# Designing an antibody Fv against a DUF465 domain-containing protein

The target is a DUF465 domain-containing protein from Sphingomonadales: MSELGHDLHALFPAQREILHALKLESAHYRFLADRHHELAQQISRIEGGLDAASDDRLEDLKKQRLTLLDEVAEMIADRQDV

The starting Fv, with its heavy chain (HC) and light chain (LC) each numbered sequentially: VH: QVELVQSGAEVKKPGESLKISCKGSGYNFARSSIGWVRQAPGKGLEWMGIIYPRYSLIRYSPSFQGQVTISADKSISTAYLQWSSLKASDTAMYYCARRITYGRPGAFGYWGQGTLVTVSS VL: DIALTQPASVSGSPGQSITISCTGTSSDIIRLDLMSWYQQHPGKAPKLMIYEVSKRPSGVSNRFSGSKSGNTASLTISGLQAEDEADYYCSSTVDPLQPGVFGGGTKLTVL

Predicted structure:
């Protein structure tokens, strides 16, 4: 199914062609996209009141998500340096 | 050019505190993970933990969780490794290392010169 | 539970090729496509020789090559030279947010 990375496409709308190429060509990108989706779901459940978590736990999850986004941005930049 | 310069060798007694440093230059310090590695005398390399300075995201290897504190000061491009109470078993060489920019995370291509820490009574 | 196993030592004569293995102790978690190799001479910091299984950083001789098969990554040194005598460590992670794991190290002796 081609839903992997859907939330990343919303975050990088101008680079969707690059993200599509990364999805097809890079196991590392597919790993990052899966991990980002898991983190985004965890954060959403906590903020929506479905799961309990301390403020420190929630902030840690958000830091993890931002760090993964920086990694994706770096992969995008590497392909644009042609 | 990327360079990591560590603070000098330390001789300490058990129970004393210590903070050693790793200053990075030649790159965007905030956007590059720095890892700390221990090597006990005659032993192999062990990852202790990693910090991504931009968001202060810190992760420890399981055996070092609660044993040391990793931190960074972005304003002076410096990472730190700190003990509140040293043990004799903390005697080792300590390296800082920076992730390469031309590959996937998990490879560290730039290393400091090492800081020898000796803890003895 | 995740560990990387290397032979304690290997040896070879000048001009020969040698291979150092690095085998995961659990097949379900270790990302062998993110395997890296480090060379360490006595008293010196480690040097990155191979990343992402088989890629060489700039300045690393093409005598060093990496590969993988199944749960085992391999570092091959061709045209062995005295200066290759050192300790060699494999390292891997599955998660860019984690520090990773080193293998136990392999001492290469050039006879």

All structures and outcomes here are computed predictions, plausible but not verified by experiment.

## HC loops at the helix around target Asp70

What happens with glutamate in place of HC Tyr52, asparagine in place of HC Arg54 and isoleucine in place of LC Leu34? In the starting design, the initial baseline, the tyrosine rests against target Thr67 and Asp70 and hydrogen-bonds to the latter. The arginine forms a salt bridge with that aspartate, and the leucine grazes target His28.

This variant is predicted to bind far more weakly, and it cannot be placed reliably on the target. Removing two partners of target Asp70 while bringing a negative charge near it is a plausible cause.

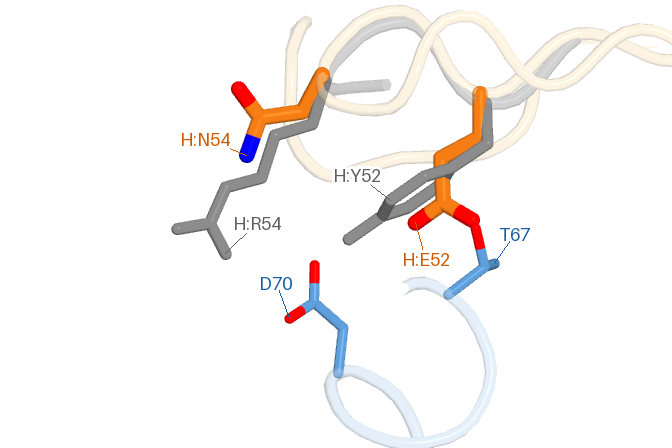
Glutamate in place of HC Tyr52 and asparagine in place of HC Arg54 are overlaid on the baseline pose, with old side chains gray, new ones orange, and target Thr67 and Asp70 blue. Here and below, any dashes link polar atoms that lie close in one sampled model; a bond that most other predictions lack is treated as absent in the text.

How does the design respond to proline in place of HC Arg54, isoleucine in place of HC Tyr55 and lysine in place of LC Arg31? HC Arg54 pairs with target Asp70, while HC Tyr55 lies along target Lys63, Leu66, Thr67 and Asp70, hydrogen-bonding to the aspartate. LC Arg31 only brushes target Phe31.

Much weaker binding is predicted, with no dependable structure. Lost bonds to target Asp70 or a loop distorted by proline could be responsible.

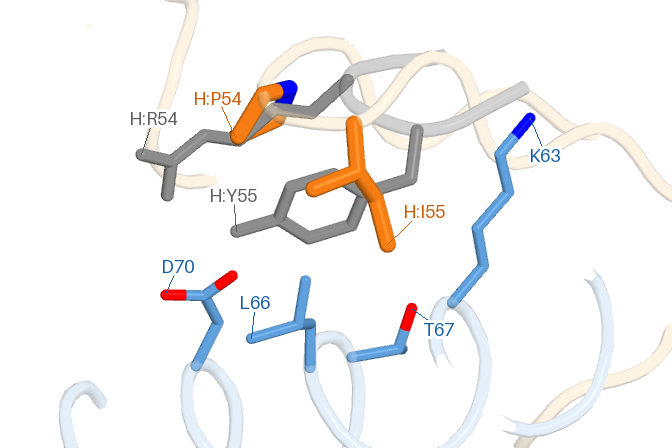
Isoleucine in place of HC Tyr55 and proline in place of HC Arg54 appear with target Lys63, Leu66, Thr67 and Asp70.

What about asparagine in place of HC Tyr52 and histidine in place of HC Arg54? Both original residues bond to target Asp70, and the tyrosine also covers target Thr67.

The pair is predicted to bind far more weakly than the baseline. Its contacts are uncertain, but the shorter side chains may fail to reach the helix, and histidine is mostly uncharged at neutral pH.

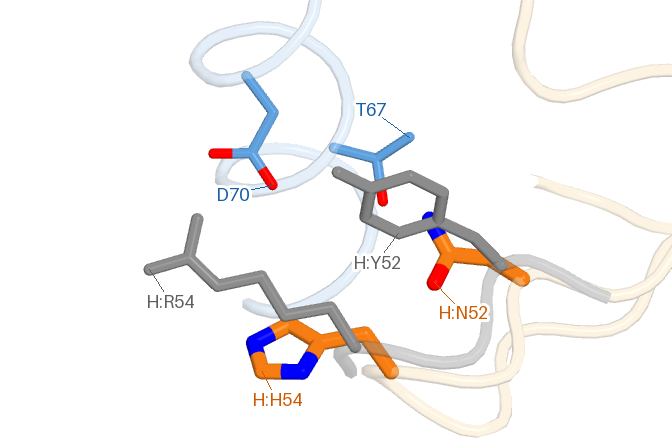
Asparagine in place of HC Tyr52 and histidine in place of HC Arg54 are shown with target Thr67 and Asp70.

What follows from aspartate in place of HC Tyr55 and lysine in place of HC Arg99? The tyrosine spans the helix from target Lys63 to Asp70, and the arginine makes a salt bridge with target Glu71.

Predicted binding weakens sharply, leaving the pose in doubt. Lysine keeps the positive charge, whereas aspartate removes a ring and may repel target Asp70. That makes aspartate the likelier cause, though the edits are not separated.

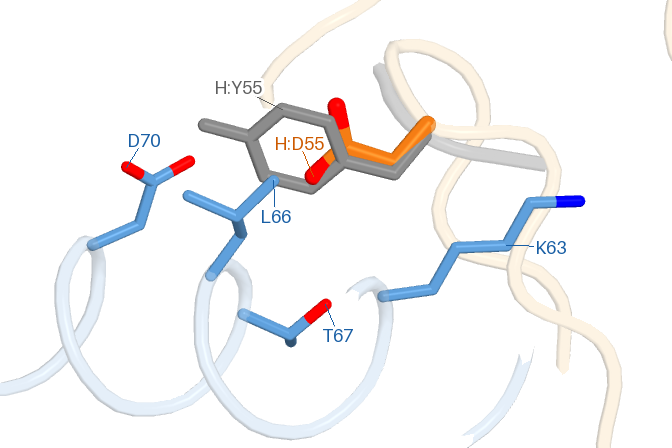
Aspartate in place of HC Tyr55 is overlaid on the baseline pose beside target Lys63, Leu66, Thr67 and Asp70.

What is the effect of phenylalanine in place of HC Tyr52, glycine in place of HC Arg54 and glycine in place of LC Asp95? The two HC residues bond to target Asp70. The LC aspartate touches target Phe31 and pairs with target Arg35.

The variant is predicted to bind about as tightly as the baseline, which stays in place. HC Phe52 still meets target Thr67, HC Gly54 has no lasting contact, and LC Gly95 skims target Phe31. Meanwhile LC Arg31 settles against target Phe31, and LC Pro96 against target Arg35. The retained ring and added packing may offset the lost polar bonds.

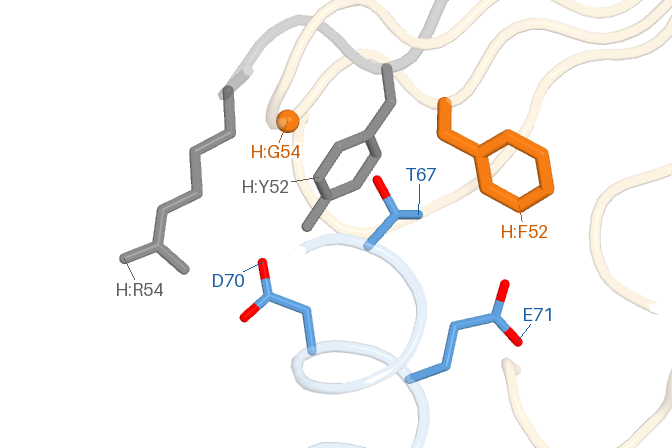
Phenylalanine in place of HC Tyr52 and glycine in place of HC Arg54 appear with target Thr67, Asp70 and Glu71.

What does glutamate in place of HC Leu57 do? The leucine sits against target Lys63, Gln64 and Thr67.

With this edit alone, the Fv is predicted to bind far more weakly and has no trustworthy pose. A nearby lysine might seem to invite an acid, but leucine probably uses the nonpolar portions of these side chains. Glutamate would be costly to bury there and could repel target Asp60.

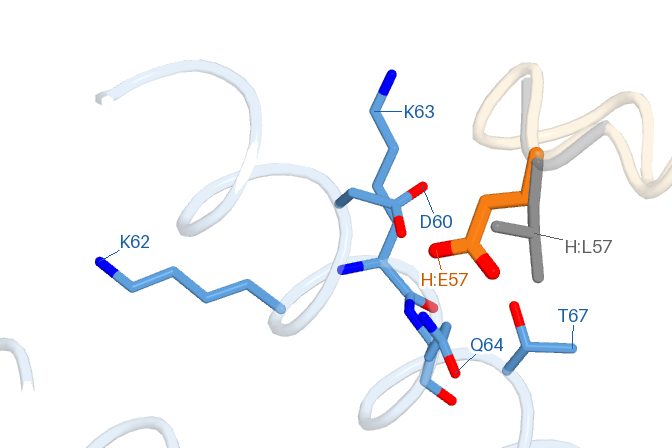
Glutamate in place of HC Leu57 is overlaid on the baseline pose near target Asp60, Lys63, Gln64 and Thr67.

How does leucine in place of HC Tyr55 fare alongside glutamine in place of HC Pro105? The tyrosine covers the helix and bonds to target Asp70, and the proline leans on target His28.

The prediction is for much weaker binding, without a reliable complex. Leucine is hydrophobic but lacks tyrosine's flat ring and hydroxyl, and losing proline may loosen CDR-H3. Either could contribute.

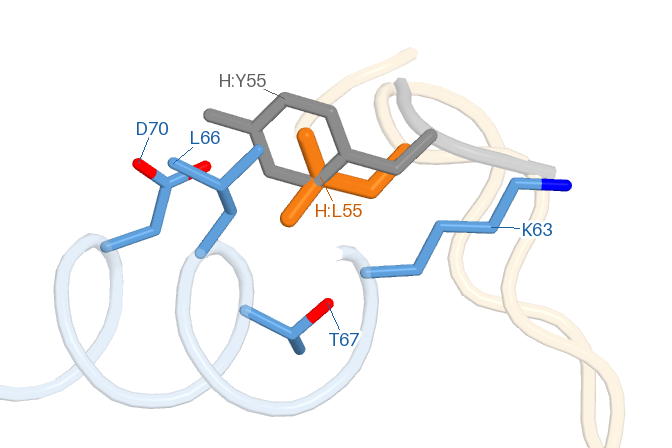
Leucine in place of HC Tyr55 is overlaid on the baseline pose with target Lys63, Leu66, Thr67 and Asp70.

And proline in place of HC Tyr55, by itself? This exchanges the side chain that touches target Lys63, Leu66, Thr67 and Asp70.

It too is predicted to bind far more weakly, and its placement is unresolved. The loss now traces to this one position, although proline may bend the backbone as well as remove the ring and hydrogen bond.

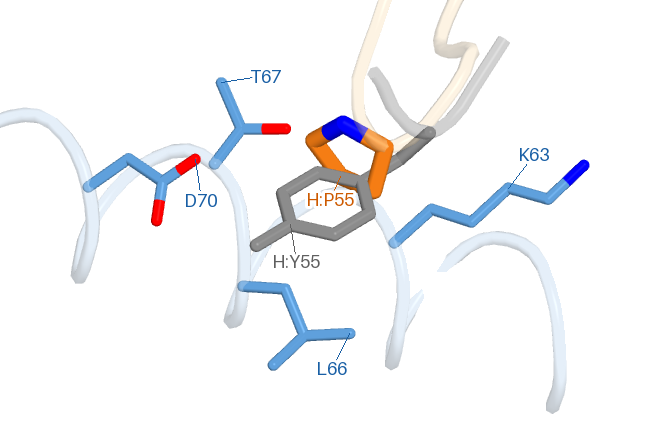
Proline in place of HC Tyr55 is overlaid on the baseline pose next to target Lys63, Leu66, Thr67 and Asp70.

What comes of asparagine in place of HC Tyr52 with no other edit? The tyrosine contacts target Thr67 and hydrogen-bonds to target Asp70.

This variant is predicted to bind more weakly, so the starting design remains the baseline. HC Asn52 hardly reaches target Thr67, and HC Arg99 loses its salt bridge to target Glu71, although HC Tyr55 gains a backbone hydrogen bond with target Lys63. Taken with the phenylalanine variant, this suggests that the ring matters more than its hydroxyl. The drop is smaller than when histidine also replaces HC Arg54, so that edit appears to add harm in this setting.

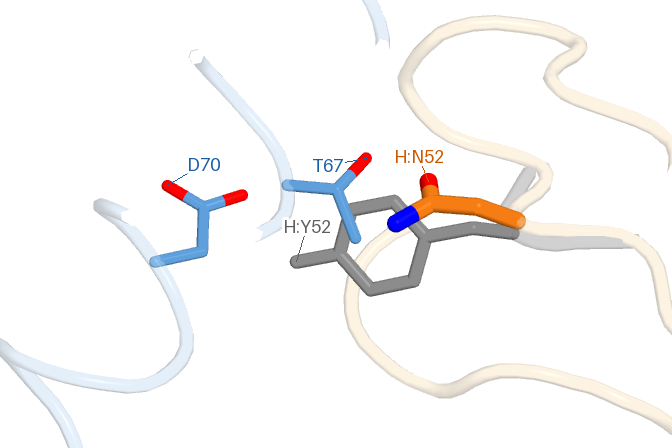
Asparagine in place of HC Tyr52 is shown with target Thr67 and Asp70.

## CDR-H3 and CDR-L1 near target His28

What changes with tyrosine in place of HC Arg104? The arginine lies against target His28 and Met75.

The variant is predicted to bind more tightly and becomes the baseline. HC Tyr104 itself makes no persistent target contact. Instead, HC Tyr102 now meets target Asp78, HC Pro105 meets target Met75, and LC Arg31 meets target Phe31. The benefit seems indirect, perhaps because replacing the arginine lets neighboring residues settle closer.

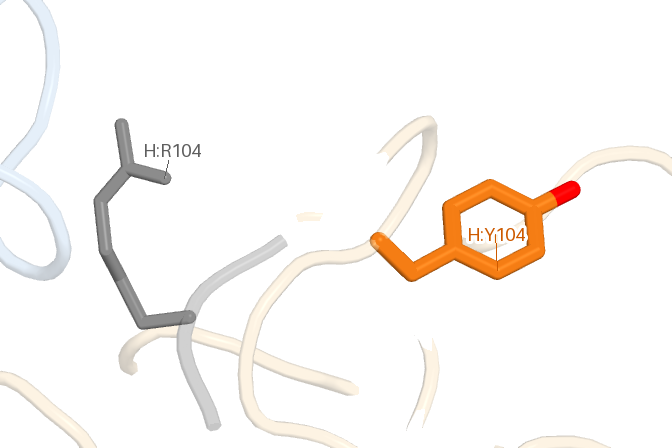
Tyrosine in place of HC Arg104 is shown with the earlier binder overlaid on the new pose and no target residue near enough to draw.

How does histidine in place of LC Leu34 compare? In the new baseline, this leucine nestles against target Ala27, His28 and Phe31.

Predicted binding is essentially unchanged, and the edit is not kept. The histidine hydrogen-bonds to target His28 and still touches target Phe31, but packing on target Ala27 goes, as does that of HC Pro105 on target Met75. The gain and losses may cancel.

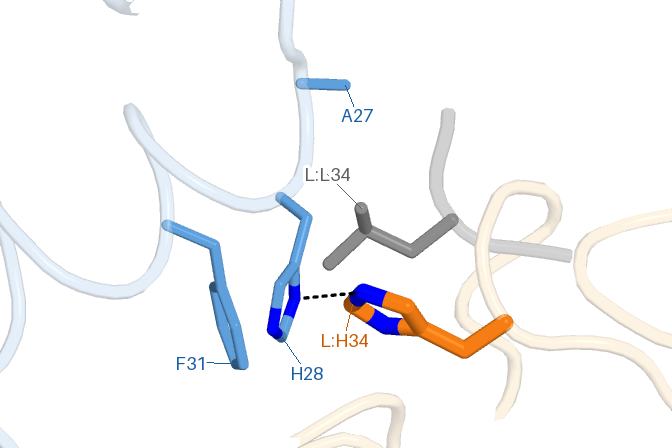
Histidine in place of LC Leu34 appears with target Ala27, His28 and Phe31.

## CDR-H2 and CDR-L1 on their two target helices

What results from asparagine in place of HC Tyr55, phenylalanine in place of HC Leu57 and valine in place of LC Leu34? The tyrosine reaches from target Lys63 to Asp70, and the HC leucine touches target Lys63 and Gln64. The LC leucine meets target Ala27, His28 and Phe31.

This combination is predicted to bind much more weakly, and its contacts cannot be trusted. The result matches every other variant lacking HC Tyr55, though crowding by phenylalanine or a gap left by valine could add to it.

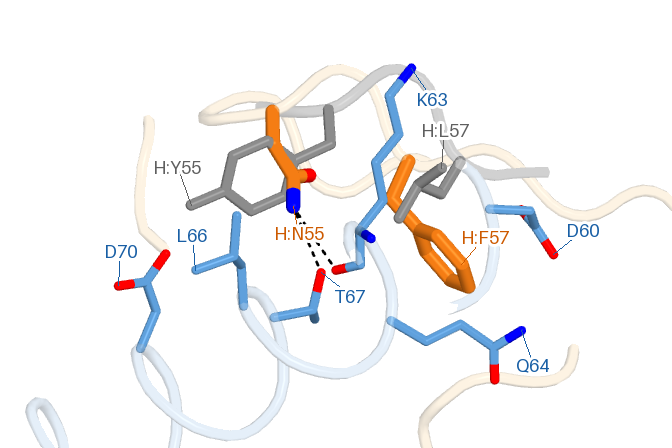
Asparagine in place of HC Tyr55 and phenylalanine in place of HC Leu57 appear with target Lys63, Gln64, Leu66, Thr67 and Asp70.

## The acidic edge at target Glu74 and Asp78

Where do histidine in place of HC Tyr102 and alanine in place of LC Val94 lead? The tyrosine rests on target Asp78, and the valine makes glancing contact with target Phe31.

Tighter binding is predicted, and both edits join the baseline. HC His102 keeps the contact with target Asp78, LC Ala94 lightly touches target His28 and Phe31, and LC Asp33 leaves target Ala27. Histidine may suit an acidic neighbor, but the contacts do not explain the gain, and neither edit can take sole credit.

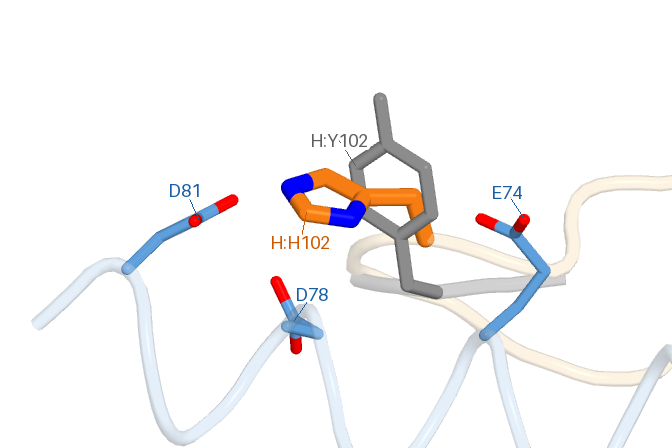
Histidine in place of HC Tyr102 is shown with target Glu74, Asp78 and Asp81.

What happens with lysine in place of HC Arg31, threonine in place of HC Ile100 and serine in place of LC Thr93? In this baseline the arginine forms salt bridges with target Asp70 and Glu74, while the other two have no regular target partner.

The variant is predicted to bind about as tightly and is set aside. HC Lys31 only grazes the two acids, and the threonine and serine remain unengaged. HC Leu57 gains packing on target Lys63, and LC Lys55 hydrogen-bonds to the backbone of target Glu25, possibly compensating for the lost salt bridges.

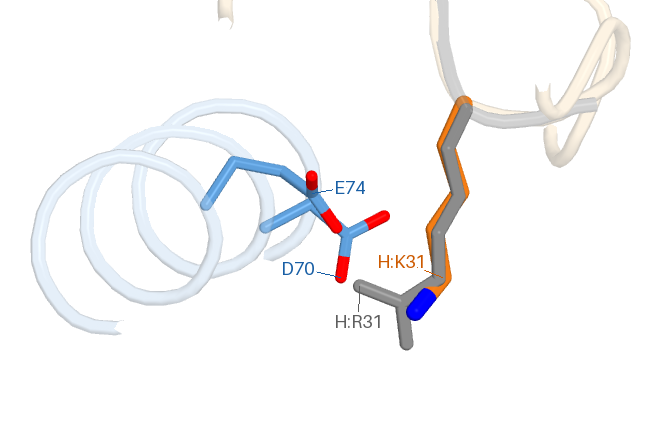
Lysine in place of HC Arg31 appears with target Asp70 and Glu74.

What if lysine in place of HC Arg31 comes with valine in place of LC Ile29? The arginine bridges target Asp70 and Glu74, and the isoleucine makes no consistent target contact.

Again predicted binding holds level, and the baseline stands. The lysine scarcely reaches the acids, and the valine finds no partner. Elsewhere, HC Leu57 meets target Thr67, LC Asp33 returns to target Ala27, and LC Glu52 hydrogen-bonds to target Ser26, while LC Asp95 leaves target Phe31. The salt bridges of HC Arg31 appear to be replaceable.

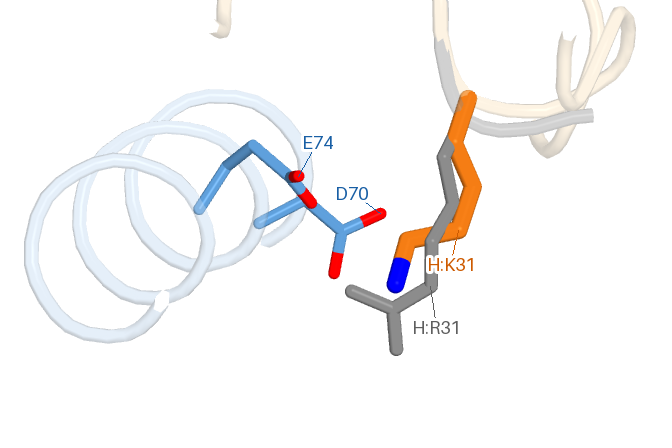
Lysine in place of HC Arg31 is drawn beside target Asp70 and Glu74.

What is the effect of threonine in place of HC Ile100, proline in place of HC Gly103 and valine in place of LC Ile29? The glycine brushes target Asp78, and neither isoleucine steadily touches the target.

This variant is predicted to bind more tightly, and all three edits are kept. None of the new residues holds a target contact. The shifts elsewhere repeat those of the preceding variant, so they do not explain the gain. Proline may stiffen CDR-H3 in a useful shape, since the other two edits each occur in variants with no predicted change, but it is never tested alone.

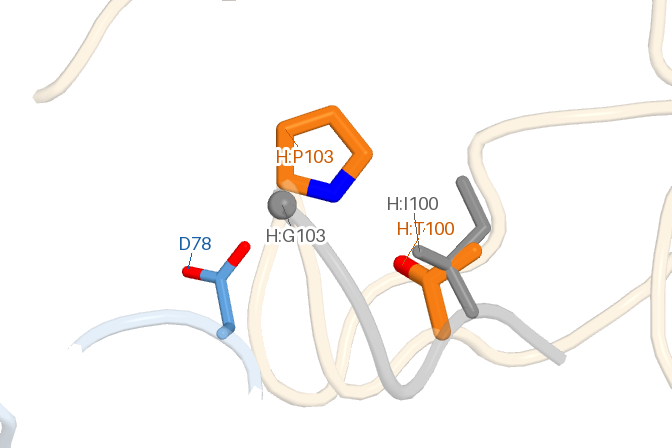
Threonine in place of HC Ile100 and proline in place of HC Gly103 are shown with target Asp78.

## The whole interface

That variant is the best overall and is predicted to bind far more tightly than the start. It carries HC Thr100, His102, Pro103 and Tyr104, with LC Val29 and Ala94.

Its sequence is: VH: QVELVQSGAEVKKPGESLKISCKGSGYNFARSSIGWVRQAPGKGLEWMGIIYPRYSLIRYSPSFQGQVTISADKSISTAYLQWSSLKASDTAMYYCARRTTHPYPGAFGYWGQGTLVTVSS VL: DIALTQPASVSGSPGQSITISCTGTSSDVIRLDLMSWYQQHPGKAPKLMIYEVSKRPSGVSNRFSGSKSGNTASLTISGLQAEDEADYYCSSTADPLQPGVFGGGTKLTVL

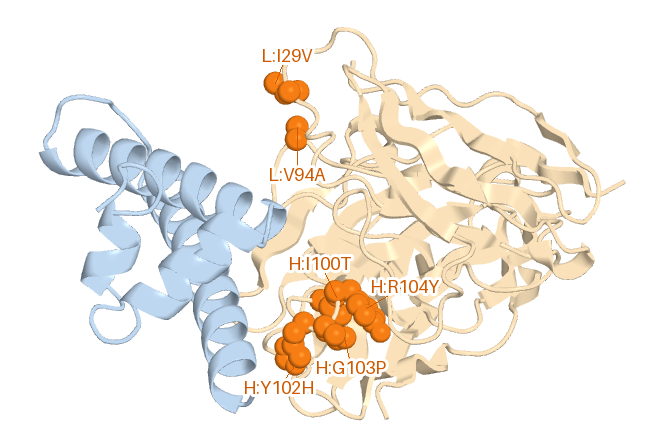
The final complex shows the target in pale blue and the binder in pale orange, with side chains that differ from the start as orange spheres.

The predictions favor aromatic and nonpolar packing along the helix from target Lys63 to Asp70: tyrosine at HC 55, an aromatic ring at HC 52 and leucine at HC 57. Positive residues surround this core, with HC Arg59 at target Asp60, HC Arg99 at target Glu71, HC Arg54 at target Asp70, and HC Arg31 at target Asp70 and Glu74. The last two arginines can be replaced in some combinations without predicted loss.

The favored designs also cover target Phe31 with LC Leu34 and Pro96, and target Leu68 with LC Leu97. In the best design, LC Glu52 and Lys55 add hydrogen bonds along target Glu25 to His28.

The predictions disfavor acidic or small polar residues in the CDR-H2 core, and every tested variant that gives up HC Tyr55. They favor keeping that core while adjusting CDR-H3, with tyrosine at HC 104 and, alongside their companion edits, histidine at HC 102 and proline at HC 103.